Substitutions in a nanobody designed against an acetyltransferase family protein

The target is an acetyltransferase family protein from Bacillota, possibly a single domain of it, with the sequence: MIYKVTKNEQLNTCLDIIHKSFQTVADDMNLTKENCPSHTAFMPLRKLQNQFENGNSMFLYEHVNAPVGYFSLSVNDDSAEINNLSVLPDYRHLGIGKELVSFAVDYCKKTLDLNKIKIGIVEENTVLKEWYKALGFVHTGTRKYEHLPFTVGFMELEL

The starting nanobody, numbered sequentially like the target and not by an antibody scheme, is: QVQLVESGGGLVQAGGSLRLSCAASGSTSSIVAMGWYRQAPGKQRDFLAVIGSDGSTNYADSVKGRFTISRDNAKNTAYLQMNSLKVEDTAVYYCAAASLDDGGFSYWGQGTQVTVSS

Predicted structure:
Amino acid sequence: MIYKVTKNEQLNTCLDIIHKSFQTVADDMNLTKENCPSHTAFMPLRKLQNQFENGNSMFLYEHVNAPVGYFSLSVNDDSAEINNLSVLPDYRHLGIGKELVSFAVDYCKKTLDLNKIKIGIVEENTVLKEWYKALGFVHTGTRKYEHLPFTVGFMELEL
Amino acid sequence: QVQLVESGGGLVQAGGSLRLSCAASGSTSSIVAMGWYRQAPGKQRDFLAVIGSDGSTNYADSVKGRFTISRDNAKNTAYLQMNSLKVEDTAVYYCAAASLDDGGFSYWGQGTQVTVSS
Repeated sequence: MIYKVTKNEQLNTCLDIIHKSFQTVADDMNLTKENCPSHTAFMPLRKLQNQFENGNSMFLYEHVNAPVGYFSLSVNDDSAEINNLSVLPDYRHLGIGKELVSFAVDYCKKTLDLNKIKIGIVEENTVLKEWYKALGFVHTGTRKYEHLPFTVGFMELEL
Repeated sequence: QVQLVESGGGLVQAGGSLRLSCAASGSTSSIVAMGWYRQAPGKQRDFLAVIGSDGSTNYADSVKGRFTISRDNAKNTAYLQMNSLKVEDTAVYYCAAASLDDGGFSYWGQGTQVTVSS
């Protein structure tokens, strides 16, 4: 079951899922607070609070009475970006990530009446890029930021 | 679940060739991509090649023309043919896969060592 976050108190649960999910990604890439302090695995609570206060829609996935998955949407003009798609390591391989993306697509199309959904990924994670491609996303570009040890890849899906 | 087992690593002279294999087992019908990465000591894991379920391929510029990825769907196995090997190709080579069932997270093998001697 996927439900919208409506209370500030729920943000600690969201953050815990984000940290635990992205810690495995950071470990695979040898990223630490020292060499990549802006990595999602190290997201401070205040950043998540600011996103909530700015009106980002945040969602939790509940599995057998426990929240185990997360994502958020930030809306700009006629598009939304999926941010911080997360599934707790022990709950991977259950199709939860696909369910979260499918929900996000439906929500953006039917509830928000948007034309496009977007994502940013680590460009060097080519297998993840193929995963989104299999869900219908197309690669649209890249950007290298001075303070990141990786290239950001952009992908989008027309709704 | 998907399990990945790499094989075919070893010691090879510069200019030589080596073929790596990655056998996938488990829920293999849901695999949408298989790929190869490598990691030299003290460096980040580098992308080398990927092959999608539709047969499309993509390569890192550093290995384009020397390495070829392929797959045998009947065996659920991906291959990396490495030609014109250089000392700089010395690394642990990892197979990776993505499954639609995995929520956007990759499976990784344990890695196989490739050592290129001059």

Nothing here has been measured, and every structure and effect on binding is a computed prediction.

The first candidate changes D to K at position 101 of the binder. The thing to know about this substitution is that it is predicted to weaken the interaction with the target. D101, in CDR3, forms a backbone-to-backbone hydrogen bond with target G95, whereas the lysine variant cannot be placed on the target with confidence. Lysine has the same backbone groups, so that bond does not explain the result, although the reversed charge may play a part. The starting design remains the reference, the best design so far.

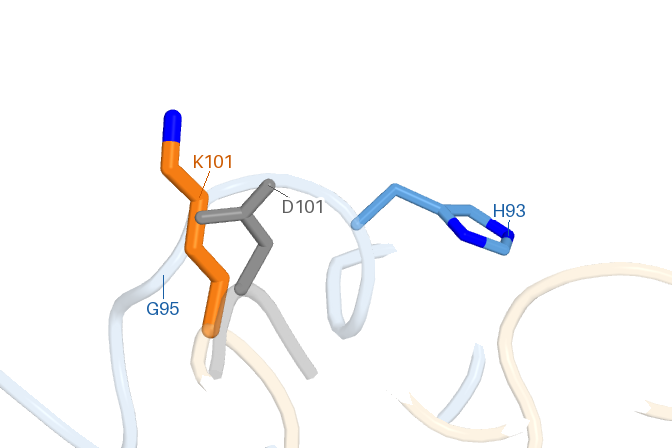
D to K at position 101 is shown near target H93 and G95, with the old side chain gray, the new one orange and target residues blue. Each close-up shows one of several predicted models, with close polar atoms joined by dashes; the discussion ignores those that don't recur across predictions.

The next candidate combines A to K at position 98, G to S at 103 and S to Y at 106, all in CDR3. When these are applied, contact with the target is expected to weaken. In the reference, A98 packs against target V127 and W131, G103 grazes target L85, G97, K98 and W131, and S106 lightly touches target N125 and V127. The variant has no reliable binding geometry. Each new residue is larger than the old, and the lysine brings charge to a nonpolar contact, so crowding or poor chemical fit is plausible. No single change can be blamed, and none is kept.

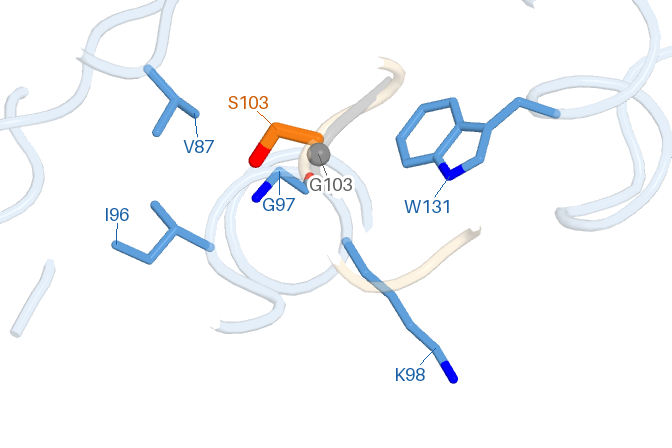
G to S at position 103 is shown with the variant overlaid on the earlier design's pose, near target V87, I96, G97, K98 and W131.

For D to G at position 54, in CDR2, the computed reading is a probable loss in affinity. Binder D54 makes only marginal contact with target K133, yet with glycine the placement of the nanobody becomes uncertain. Losing an acid near a lysine, or loosening the loop, could contribute, but so faint a contact explains little. D54 stays.

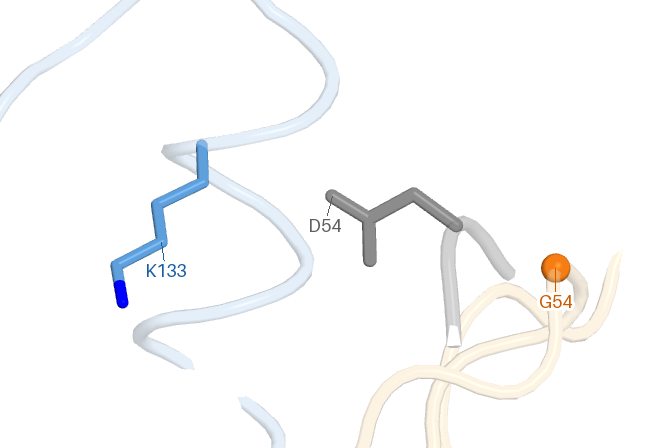
D to G at position 54 is shown beside target K133.

Another candidate carries A to T at position 33, L to Q at 100 and D to G at 102. According to the predictions, the combination appears to compromise binding. A33, in CDR1, rests against target E130. In CDR3, L100 packs against target L135, and D102 both touches and hydrogen bonds to target H93. No dependable complex emerges for the variant. Glutamine makes a leucine pairing more polar and glycine removes a hydrogen-bonding side chain, but their effects cannot be separated from that of the threonine. The reference is unchanged.

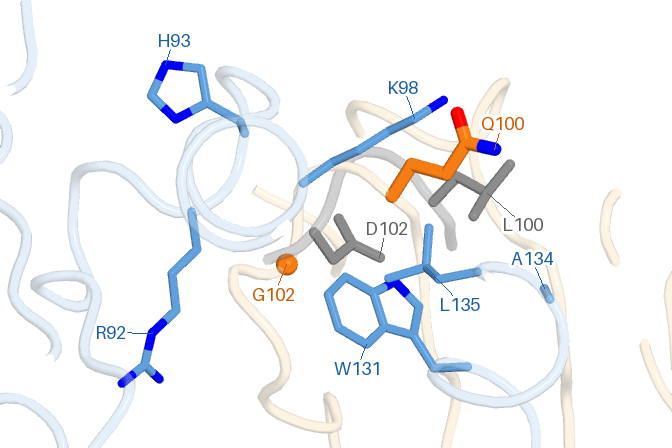
L to Q at position 100 and D to G at 102 are shown among target R92, H93, K98, W131, A134 and L135.

Should F to Y at position 105 be made, recognition of the target is predicted to improve. F105, in CDR3, packs against target V87 and R92. Tyrosine keeps those contacts, also packs against target V25, and hydrogen bonds to the backbone of target L85 and V87. The site seems to suit an aromatic ring tipped with a hydroxyl, which can satisfy main-chain polar groups while the ring covers nonpolar surface. Y105 enters the reference.

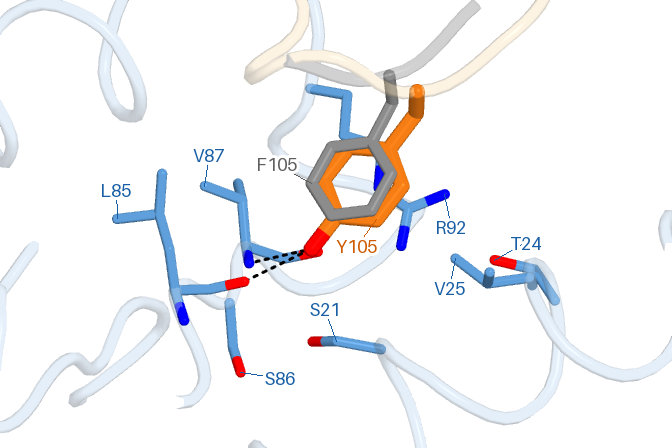
F to Y at position 105 is shown among target S21, T24, V25, L85, S86, V87 and R92.

Relative to this reference, Y to T at position 105 weakens the modelled association. The ring packing and backbone hydrogen bonds give way to glancing contacts with target T24, D28, R92 and N125, and the nanobody shifts. Binder Y37, V50 and L100 gain packing on target V127, E130 and W131, respectively. However, binder Q1 leaves target H93, D101 loses its bond to target G95, and D54 loses the salt bridge it makes with target K133 in the reference. Threonine has a hydroxyl but is presumably too short to deliver it or to fill the ring's space. Y105 is retained.

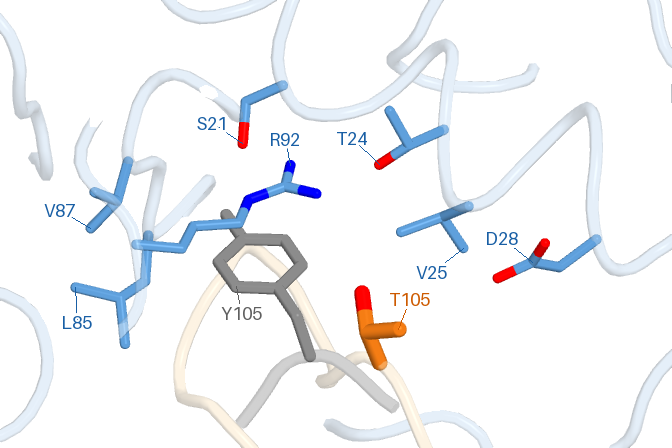
Y to T at position 105 is shown among target S21, T24, V25, D28, L85, V87 and R92.

The thing to know about A to G at position 97 is that it strengthens the predicted interaction. Binder A97, at the base of CDR3, only brushes target V127, and glycine makes no consistent contact with the target. The contacts therefore do not account for the gain. Removing the methyl group might let the loop settle more comfortably. G97 is carried forward.

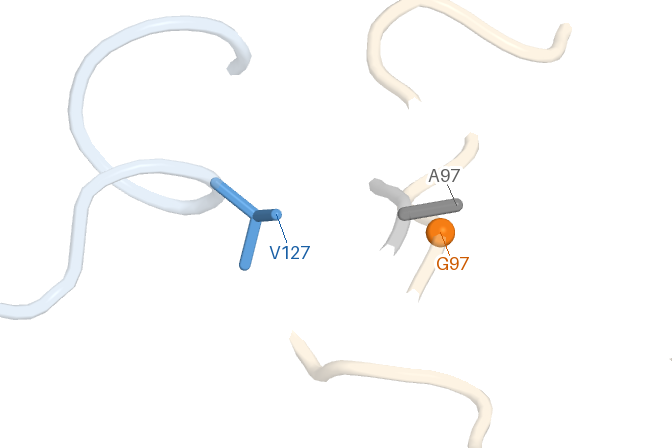
A to G at position 97 is shown beside target V127.

When S to R at position 56, D to L at 101 and G to P at 104 are applied together, contact with the target should strengthen, by prediction. In CDR2, S56 hydrogen bonds to target K133, while R56 has no stable partner on the target. L101 keeps the backbone bond to target G95 but gives up D101's packing on target H93 and its backbone bond to target L94. G104 only skims target V127, L128 and W131, whereas P104 packs against target L85, W131 and Y132.

Elsewhere, binder V50 and A96 gain packing on target V127, and binder Q44 leaves target N30. D54 loses both its salt bridge with target K133 and its unfavorable proximity to target E130. Proline is an attractive explanation, since its compact nonpolar ring suits aromatic neighbors and restrains the loop, but this candidate does not isolate its contribution. All three substitutions join the reference.

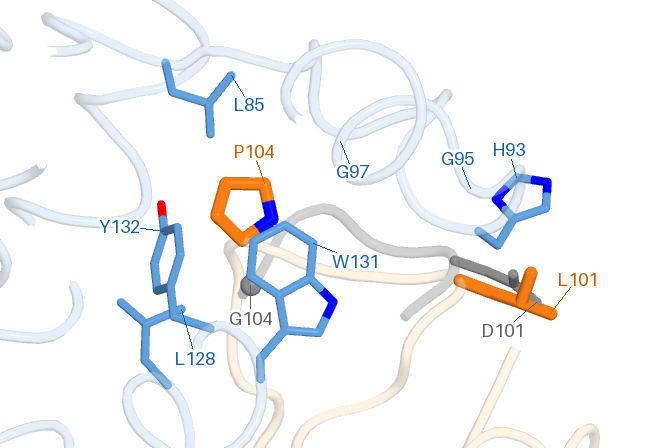
D to L at position 101 and G to P at 104 are shown among target L85, H93, G95, G97, L128, W131 and Y132.

For P to L at position 104, the computed reading is a probable large loss in affinity. Proline sits against target L85, W131 and Y132, and with leucine the binding mode is no longer well defined. Since leucine is also nonpolar, hydrophobicity alone appears insufficient. Its longer side chain may not fit, or the loop may need proline's backbone constraint. P104 stays.

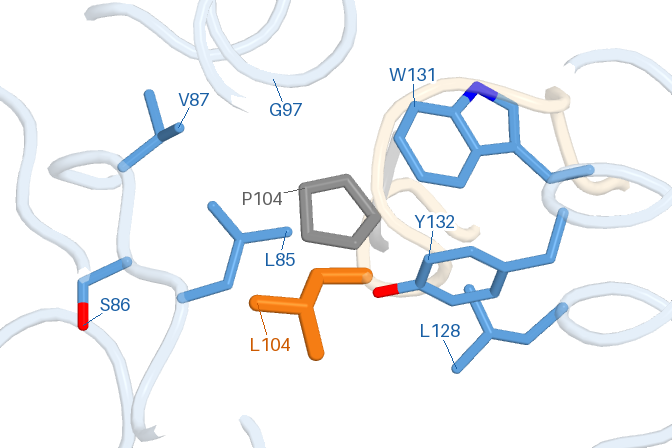
P to L at position 104 is shown with the variant overlaid on the earlier design's pose, near target L85, S86, V87, G97, L128, W131 and Y132.

According to the predictions, Y to K at position 105 appears to compromise binding severely. In the current reference, Y105 packs against target V25, V87 and R92 and hydrogen bonds to the V87 backbone. The lysine variant finds no convincing position on the target. A flexible chain is likely a poor replacement for a flat ring, and it would bring a positive charge close to target R92. The substitution is dropped.

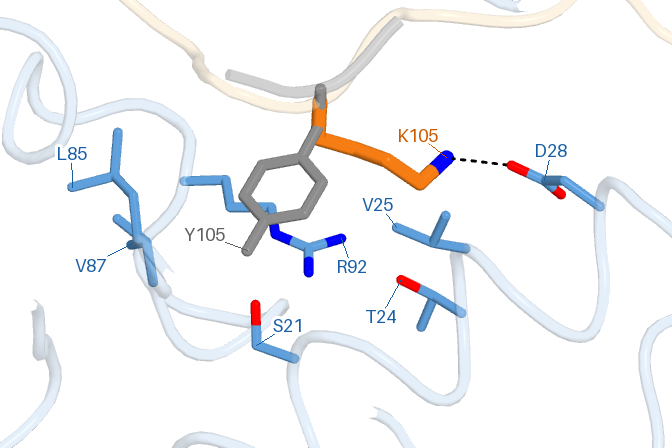
Y to K at position 105 is shown among target S21, T24, V25, D28, L85, V87 and R92.

Should Y to F at position 105 be made, recognition of the target is expected to deteriorate. Phenylalanine still packs against target V25, V87 and R92, and touches target S86 as well, but the hydrogen bond to the V87 backbone disappears. Because the residues differ only by a hydroxyl, the comparison suggests that this bond adds something beyond ring packing. It agrees with the earlier exchange in the opposite direction, and tyrosine is kept.

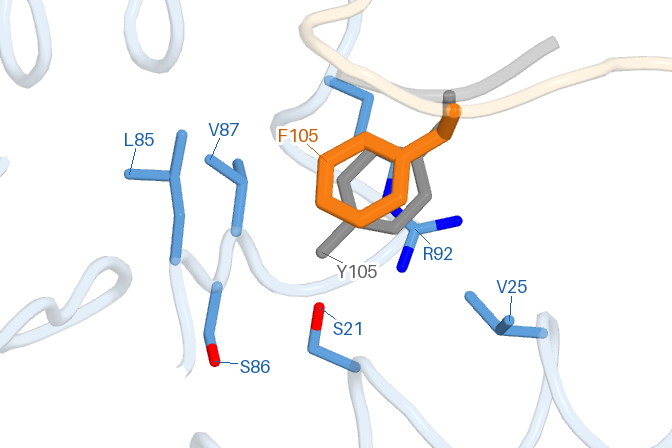
Y to F at position 105 is shown among target S21, V25, L85, S86, V87 and R92.

Relative to the reference, a candidate with G to A at position 35, G to D at 97 and G to F at 103 greatly weakens the modelled association. Binder G35, in CDR1, and binder G97 lie at the edge of contact with target V127, while G103 grazes target G97, K98 and W131. The variant cannot be positioned reliably. These glycines may allow a close approach or particular backbone turns that side chains would obstruct, though the individual effects are unresolved. All three glycines remain.

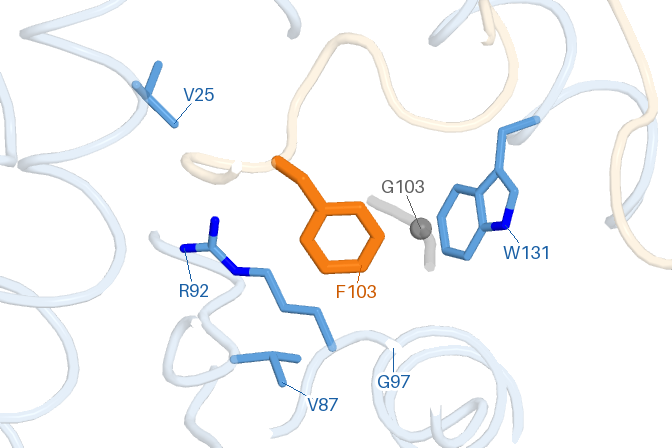
G to F at position 103 is shown with the variant overlaid on the earlier design's pose, near target V25, V87, R92, G97 and W131.

The thing to know about V to L at position 50, G to E at 97 and D to I at 102 is that together they are predicted to weaken the interaction sharply. V50, in CDR2, packs against target V127, binder G97 just reaches the same residue, and D102 now only brushes target R92 and H93. Again no trustworthy complex results. Like the preceding candidate, this one puts an acid at position 97, close to a nonpolar valine. That is a plausible shared liability, but both candidates carry other changes. The reference stands.

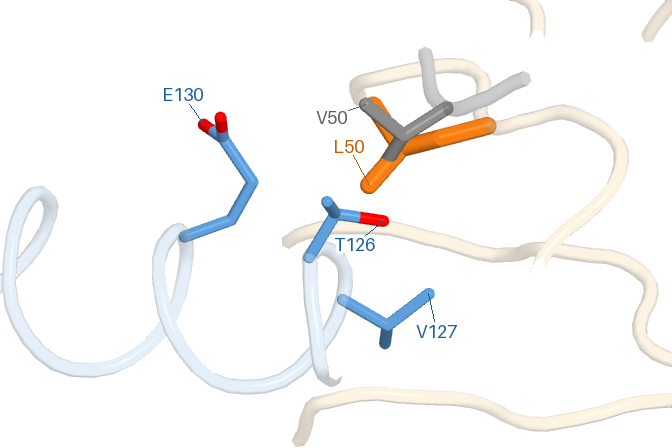
V to L at position 50 is shown near target T126, V127 and E130.

When P to F at position 104 is applied, predicted contact with the target weakens markedly. The packing of proline on target L85, W131 and Y132 is replaced by a placement too uncertain to interpret. An aromatic ring might seem a natural partner for W131 and Y132, but phenylalanine, like leucine, is bulkier than proline and leaves the backbone freer. Both results suggest a need for compactness, rigidity or both. Proline is retained.

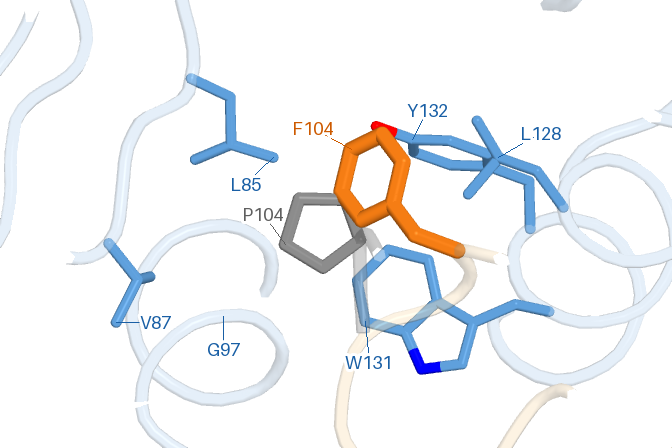
P to F at position 104 is shown with the variant overlaid on the earlier design's pose, near target L85, V87, G97, L128, W131 and Y132.

For Y to N at position 105, the computed reading is a probable steep loss in affinity. Asparagine touches and hydrogen bonds to target R92, but lacks tyrosine's packing on target V25 and V87 and its bond to the V87 backbone. Binder V50 also loses contact with target V127, and P104 with target Y132. A short polar side chain apparently cannot replace the ring, even when it finds a hydrogen bond of its own. Y105 stays.

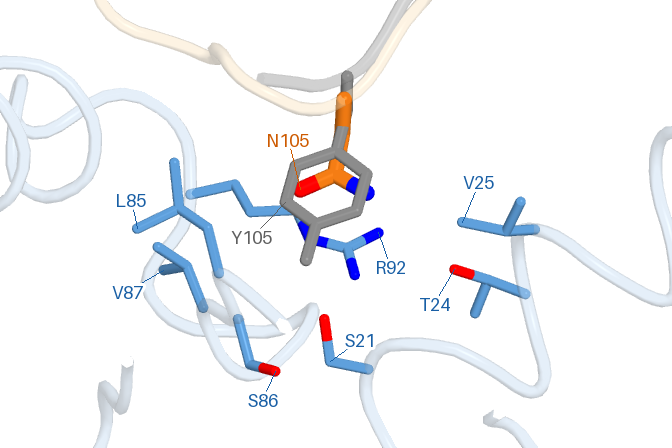
Y to N at position 105 is shown among target S21, T24, V25, L85, S86, V87 and R92.

The best design overall carries S to R at position 56, A to G at 97, D to L at 101, G to P at 104 and F to Y at 105. It is predicted to bind far better than the starting design, and its interface is modelled with confidence. Its sequence is: QVQLVESGGGLVQAGGSLRLSCAASGSTSSIVAMGWYRQAPGKQRDFLAVIGSDGRTNYADSVKGRFTISRDNAKNTAYLQMNSLKVEDTAVYYCAGASLLDGPYSYWGQGTQVTVSS

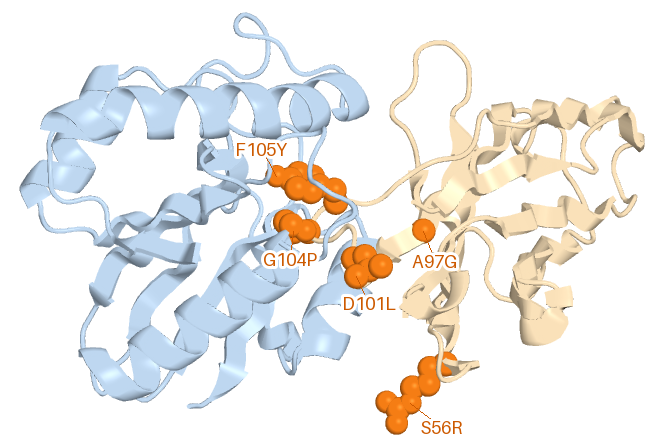
The whole final complex is shown with the target pale blue, the binder pale orange and the side chains that differ from the start as orange spheres.

The predictions favor a binder whose CDR3 combines close nonpolar packing with hydrogen bonds involving the backbone. The clearest preferences are for tyrosine at position 105, lying against target V25, V87 and R92 and bonding to the V87 backbone, and for proline at 104, against target L85, W131 and Y132. Glycine is preferred to alanine at 97. The loop is also held by the backbones of binder S99 and L101, which bond to target W131 and G95, and by S106, which bonds to target N125.

Around these, small nonpolar side chains at binder positions 33, 50, 96 and 98 cover target V127, binder V32 packs against target W131 and A134, and framework Y37 and F47 engage target T126. These are features of the modelled interface whose individual importance is untested. The predictions disfavor larger nonpolar residues at 104, loss of the ring or hydroxyl at 105 and, in the starting design, lysine at 101 or glycine at 54. More tentatively, since the evidence comes from combined substitutions, they argue against adding bulk or charge near target V127 and against replacing the glycine at binder position 103.